# Mutating a minibinder against a Nocardioides SsgA family protein

The target was an SsgA family sporulation and cell division regulator from Nocardioides, possibly a single domain of it. All structures were computed, and the binding effects estimated from them have not been tested experimentally.

Target sequence: MLNDGESRSTSQQIDHQISQDIVLRCVDADGRTMALTTTFGYAPSDPFAVTATFRTAWREVVWTFARELLSQGQNEPAGDGDVHIWPCLDAEGRAIVIIELASPDGELLVQAPARDVSAFLGRTHALVPNGTESAHIDVDDLIDQLLAI

Starting binder, 93 residues: SKRYLFEYKTKLPEGAKLEKKEYKNAKASLKDDILTVTVKFEDDDSLLVLIKAKSKGKKYALPINIENGKVKAKLIGDDQEISGEESSQKELN

Backbone model:
């Protein structure tokens, strides 16, 4: 067995074990909504985070934010820095989650079907239950990075 | 295509302040803790207008979803004291 499993897992830390394609509705500067292909991702190697990968015609944009923030935002307004999440209803009365992502270069505002968000989070919690995330953190590697070893 | 005016009113907790008052398709005002929002749209519009407010560290959001001539607006806040939301929609000329 390799003693350098941590170095191999560094490249695997960008490979998500859970990946779920979700069609969101993106909101433009005029307030108009349009479909946006998105993939939500989760990996035990980064156990507190989820990713959203937004694909446009010419590039991908990746956002990383707290899993707990997405979970809280399903039921009540939740925000931390550049990410704000709210439960909502669409014009047809269907449950959705609004996700607002802010950066120096602009703001992205999207609507996700609440069922798809709940299904994704359920899969992540089945893999790494709430409260067990710390078991996936390599403390010795973190200390080495801080000491520049 | 037909044009509409949607109007929404509710009372917010004392001391609430809007984060923004004007939007491309909407106007929001807050006077005597009464939030009033108006939105103009057409029957083929697909819009989300998101009005945000704060009071004493608590956050409130009013998403106004518009699709196929239908409007859904429901204020969401950190607490449960918001009630008495009133809204109407009328066709313009």
């Amino acid at each position: 067995m390799l003693n350098d499993g941590e170095s191999r897992s560094t490249s695997q830390q960008i490979d998500h074990q859970i990946s779920q394609d979700i069609v969101l509705r993106c909101v433009d500067a005029d307030g108009r909504t349009m479909a946006l292909t998105t993939t939500f991702g989760y990996a035990p190697s980064d156990p507190f985070a989820v990713t959203a990968t937004f694909r446009t015609a010419w590039r991908e944009v990746v956002w990383t934010f707290a899993r707990e923030l997405l979970s809280q935002g399903q039921n009540e307004p939740a925000g931390d820095g550049d990410v704000h999440i709210w439960p909502c209803l669409d014009a047809e009365g269907r449950a959705i989650v609004i996700i607002e992502l802010a950066s120096p270069d602009g703001e992205l505002l999207v609507q996700a079907p609440a069922r798809d968000v709940s299904a994704f989070l359920g899969r992540t919690h089945a893999l790494v239950p709430n409260g067990t995330e710390s078991a996936h953190i390599d403390v010795d590697d973190l200390i080495d990075q801080l000491l520049a070893i | 295509s037909k044009r509409y005016l949607f109007e929404y009113k509710t009372k917010l907790p004392e001391g609430a302040k809007l984060e923004k008052k004007e939007y491309k398709n909407a106007k929001a005002s807050l006077k005597d803790d009464i939030l009033t929002v108006t939105v103009k749209f057409e029957d083929d519009d697909s819009l989300l207008v998101l009005i945000k407010a704060k009071s004493k560290g608590k956050k409130y959001a009013l998403p106004i979803n518009i699709e196929n001539g239908k409007v859904k607006a429901k204020l969401i806040g950190d607490d449960q004291e918001i009630s008495g939301e009133e809204s109407s929609q009328k066709e313009l000329n």

The binder's strand 4 paired with a target strand, S46 and L48 making backbone hydrogen bonds to target T33 and G31. Binder L48, L50, A61 and P63 covered a hydrophobic patch formed by target V27, W86, C88, I98 and L109. Nearby, binder N65, K70 and K72 met the target's L89–E92 segment. Salt bridges joined binder K24, K52 and K70 to target D30, E100 and E92, respectively.

## 1. K59A and K70M

Binder K59 only grazed target G79 and H84, while K70 formed a salt bridge with E92. Predicted affinity was essentially unchanged, and the starting design remained the current lead. A59 had no stable contact and M70 just brushed target A91 and E92, suggesting that the bridge was dispensable.

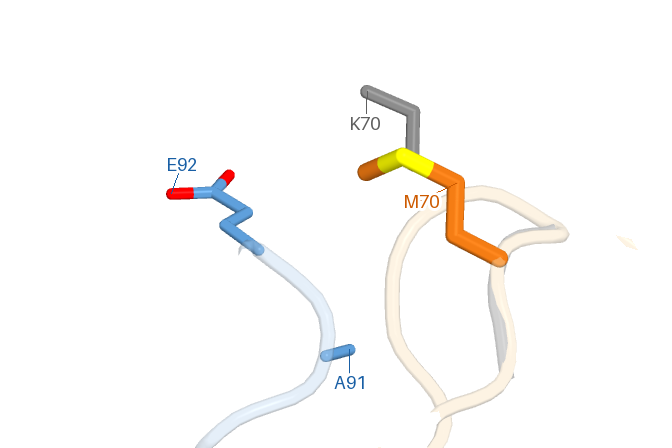
K70M beside target A91 and E92, with the old side chain gray, the new one orange and target residues blue. These views use one predicted model apiece and draw its polar contacts as dashes; the description keeps to bonds found in a majority of the models.

## 2. P63R and N65R

Binder P63 rested on target C88 and I98; N65 touched D90 and A91 and hydrogen-bonded to Q111 and the L89 backbone. The variant had far lower predicted affinity. It could not be placed reliably on the target, perhaps because two long, charged side chains did not fit this partly hydrophobic surface.

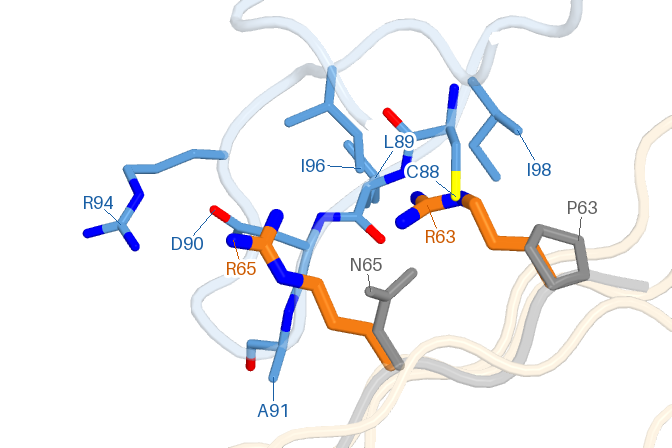
P63R and N65R overlaid on the earlier pose, near target C88, L89, D90 and I98.

## 3. K59R and K72N

Binder K59 skimmed target G79 and H84, and K72 lay against L89, D90 and A91. Predicted affinity was higher, making this variant the current lead. R59 hydrogen-bonded to target H84, while the shorter N72 still touched L89 and A91. The new bond may have helped, but neither mutation was tested alone.

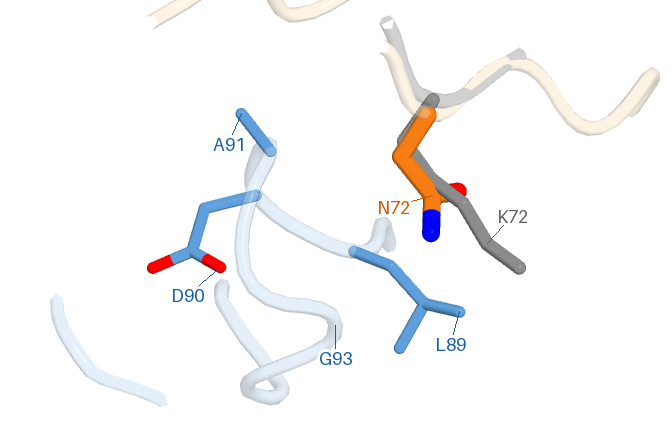
K72N beside target L89, D90 and A91.

## 4. L47T and N72R

Binder L47 contacted target G31 and R32, and N72 contacted L89 and A91. Together the mutations gave lower predicted affinity. R72 reached target L89 and D90. T47 hydrogen-bonded to the target's G31 backbone, but binder L48 lost its own bond there and its contact with V27. Disturbed strand pairing was a possible cause.

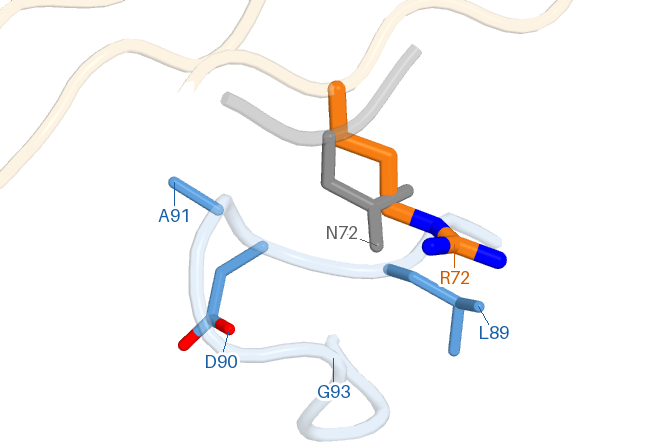
N72R near target L89, D90 and A91.

## 5. L48P and K70Q

Besides its backbone bond to target G31, binder L48 touched V27, I98, L109 and Q111; K70 paired with target E92. Predicted affinity came out much lower, and no dependable pose emerged. Proline lacks a backbone NH and suits strands poorly, so it probably disrupted the pairing.

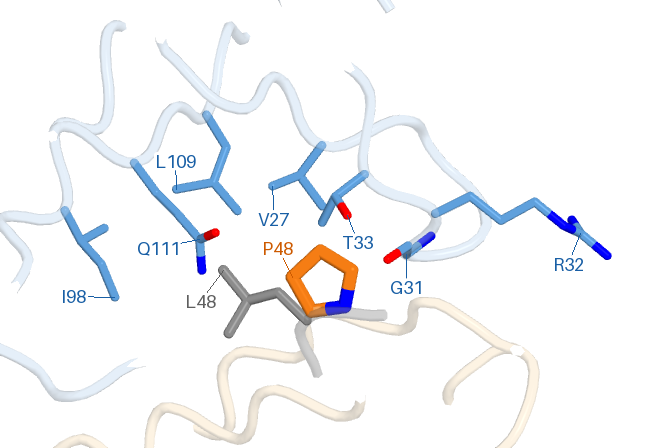
L48P superimposed on the earlier pose, among target V27, G31, I98 and L109.

## 6. L47D and I76F

Binder L47 lay over target G31 and R32, and the loop residue I76 over P77 and C88. This pair left predicted affinity far lower. F76 added a contact with target P87, but D47 only grazed V27, and binder S46 and L48 lost their strand-pairing bonds. Aspartate's low strand propensity may have contributed.

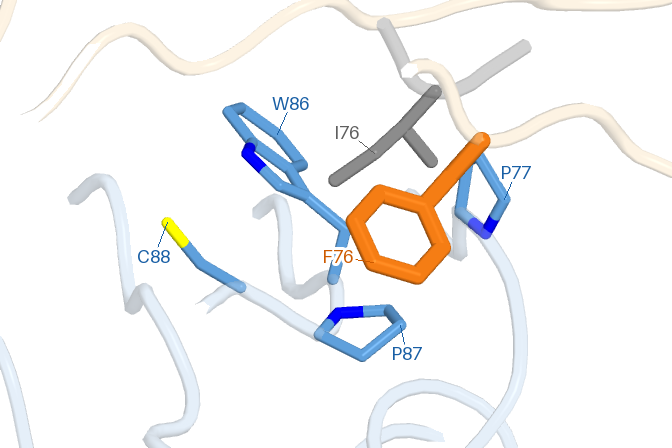
I76F beside target P77, W86, P87 and C88.

## 7. N65Q and N72K

Binder N65 hydrogen-bonded to target Q111 and the L89 backbone, while N72 touched L89 and A91. Predicted affinity was sharply lower. The restored K72 met target L89 and D90. Q65 kept the Q111 bond but lost the one to L89, suggesting that the longer amide fitted poorly, although undoing K72N may also have mattered.

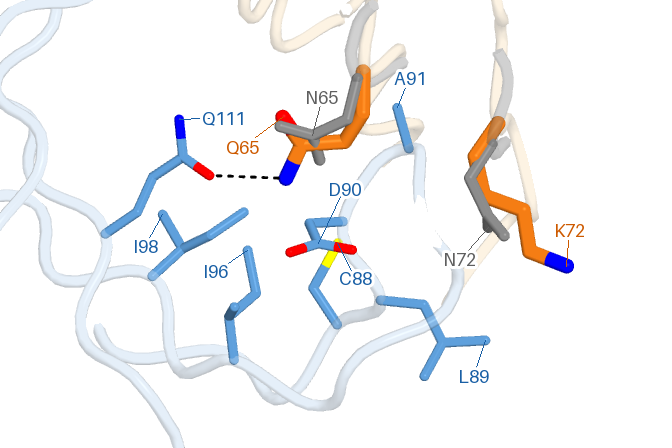
N65Q and N72K near target L89, D90, A91 and Q111.

## 8. L48P and R59P

Binder L48 linked the hydrophobic patch to the strand pairing, and R59 bonded to target H84. With both prolines, predicted affinity was far lower. P48 still touched target V27, I98 and L109 but lost the G31 bond, P59 had no lasting contact, and the binder shifted. Hydrophobic contact apparently could not compensate for altering the backbone of two strands.

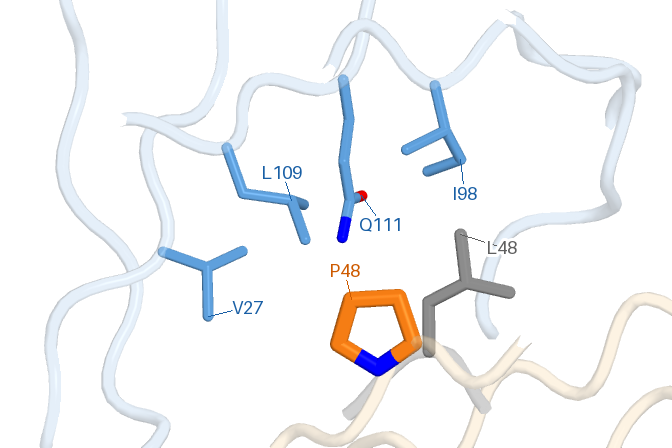
L48P with the old binder overlaid on the new pose, near target V27, I98 and L109.

## 9. N25K and N65W

Binder N25 and N65 hydrogen-bonded to the target backbone at D30 and L89, respectively. The result was much lower predicted affinity. The pose was too uncertain for contacts to explain this, though tryptophan may have been too bulky at position 65.

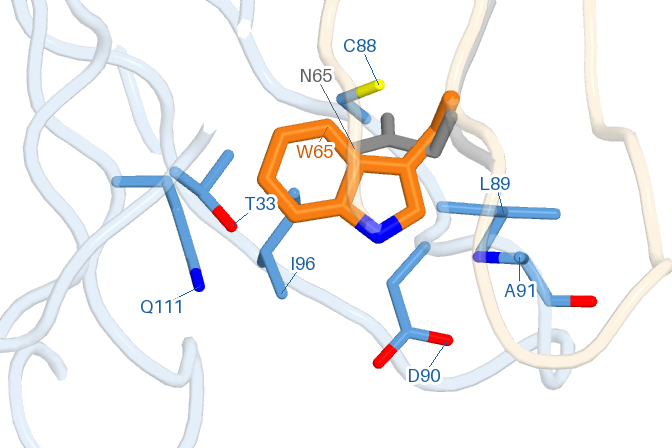
N65W with target L89, D90, A91 and Q111.

## 10. S46T and L50P

Binder S46 hydrogen-bonded to target R25 and T33, and L50 covered W86 and L109. Predicted affinity was far lower than the current lead's. T46 touched target T33 without those bonds, and P50 retained only L109. Either a distorted strand 4 or the lost polar contacts could have been responsible.

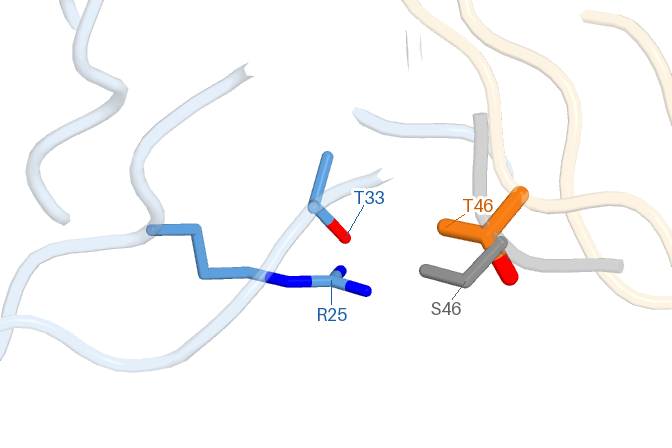
S46T beside target R25 and T33.

## 11. L50Q and N72E

Binder L50 sat against target W86 and L109, and N72 against L89 and A91. The variant's predicted affinity was much lower. Q50 made only glancing contacts, while E72 lay against target L89 and D90. Weaker hydrophobic packing and neighboring negative charges were both plausible costs.

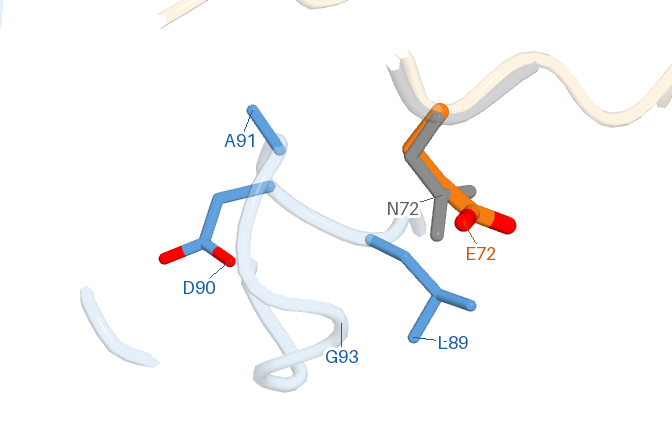
N72E near target L89, D90 and A91.

## 12. L48G and K70A

Binder L48 reached target V27, I98, L109 and Q111, and K70 bridged to E92. Trimming both gave lower predicted affinity. G48 kept only the backbone bond to target G31, and A70 touched A91. Since variant 1 tolerated losing the salt bridge, the missing leucine side chain was the likelier cause.

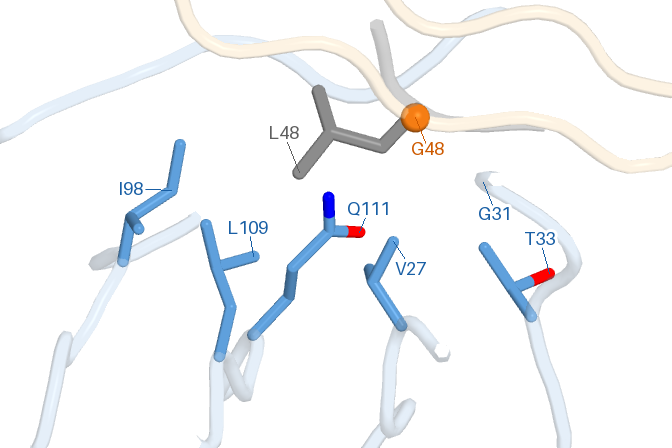
L48G among target V27, G31, I98 and L109.

## 13. N65P and Q80K

Binder N65 hydrogen-bonded to target L89 and Q111, whereas the loop residue Q80 scarcely reached target E76. Predicted affinity was higher, and both mutations joined K59R and K72N in the current lead. P65 rested on target D90 and A91 without either bond, K80 had no steady contact, and binder Y23 newly met target D30 and G31. A compact, rigid proline may have seated the binder better, though its effect was not separated from the added charge of K80.

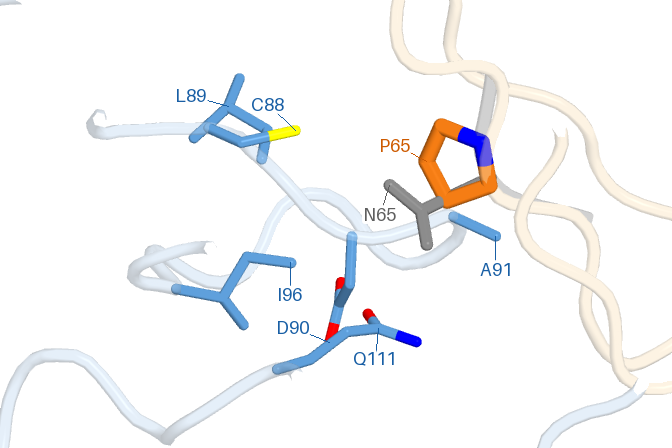
N65P beside target L89, D90, A91 and Q111.

## 14. L47Y and P65N

Binder L47 touched target G31 and R32, and P65 touched D90 and A91. Against the current lead, predicted affinity was lower. Y47 kept leucine's contacts and N65 regained its hydrogen bonds, but binder Y23 left target D30 and G31, and L50 left W86. That packing may have been worth more than the recovered bonds.

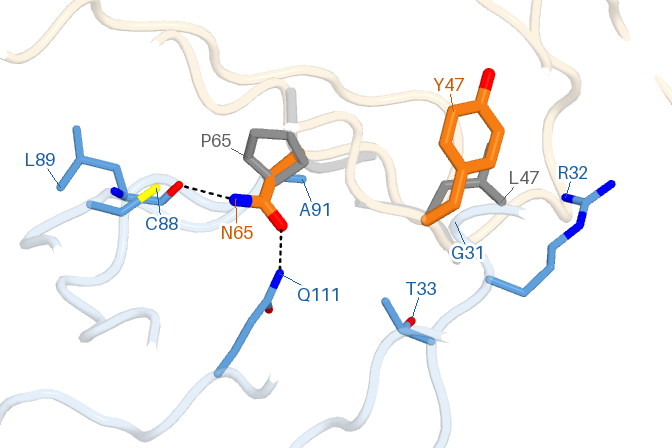
L47Y and P65N near target G31, R32, L89 and Q111.

## 15. K52R and P63W

Binder K52 formed a salt bridge with target E100, and P63 lay on C88 and I98. Predicted affinity proved far lower. R52 kept the bridge, W63 additionally reached target W86 and L109, and binder Y23 lost target D30. These contacts did not readily explain so large a drop, though crowding at position 63 would also fit variant 2.

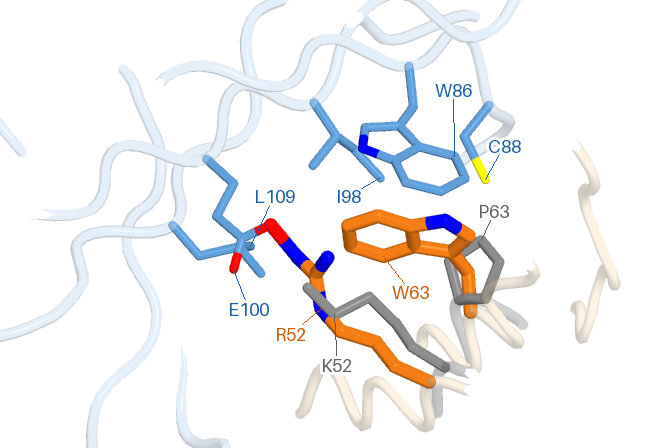
K52R and P63W with target W86, C88, I98, E100 and L109.

## The final design

Variant 13 was the best overall, carrying K59R, N65P, K72N and Q80K. Its predicted affinity was far higher than the starting design's, and its interface was modeled with confidence.

Final sequence: SKRYLFEYKTKLPEGAKLEKKEYKNAKASLKDDILTVTVKFEDDDSLLVLIKAKSKGKRYALPIPIENGKVNAKLIGDDKEISGEESSQKELN

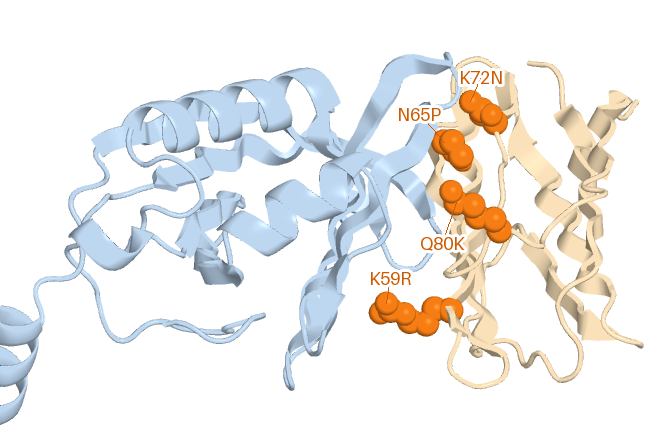
The final complex, with the target pale blue, the binder pale orange and side chains changed from the start as orange spheres.

## What this target wants from a binder

The predictions favored an intact binder strand 4 paired with target G31–T33, with a small hydrogen-bonding serine at 46 and leucines at 47, 48 and 50. Compact A61 and P63 completed the cover over target W86, C88 and I98. Facing target D90 and A91, the preferred design had proline at 65 and a short, neutral asparagine at 72. Around this core, binder K24, D45, K52 and K70 complemented target D30, R32, E100 and E92, though the last pairing appeared dispensable. Binder R59 and K80 arrived in improved variants but were not among the final contacts.

Because mutations came in pairs, individual preferences remain inferences. The predictions disfavored variants with proline at binder positions 48 or 50, small or polar replacements for the strand 4 leucines, or larger side chains at 63, 65 and 72.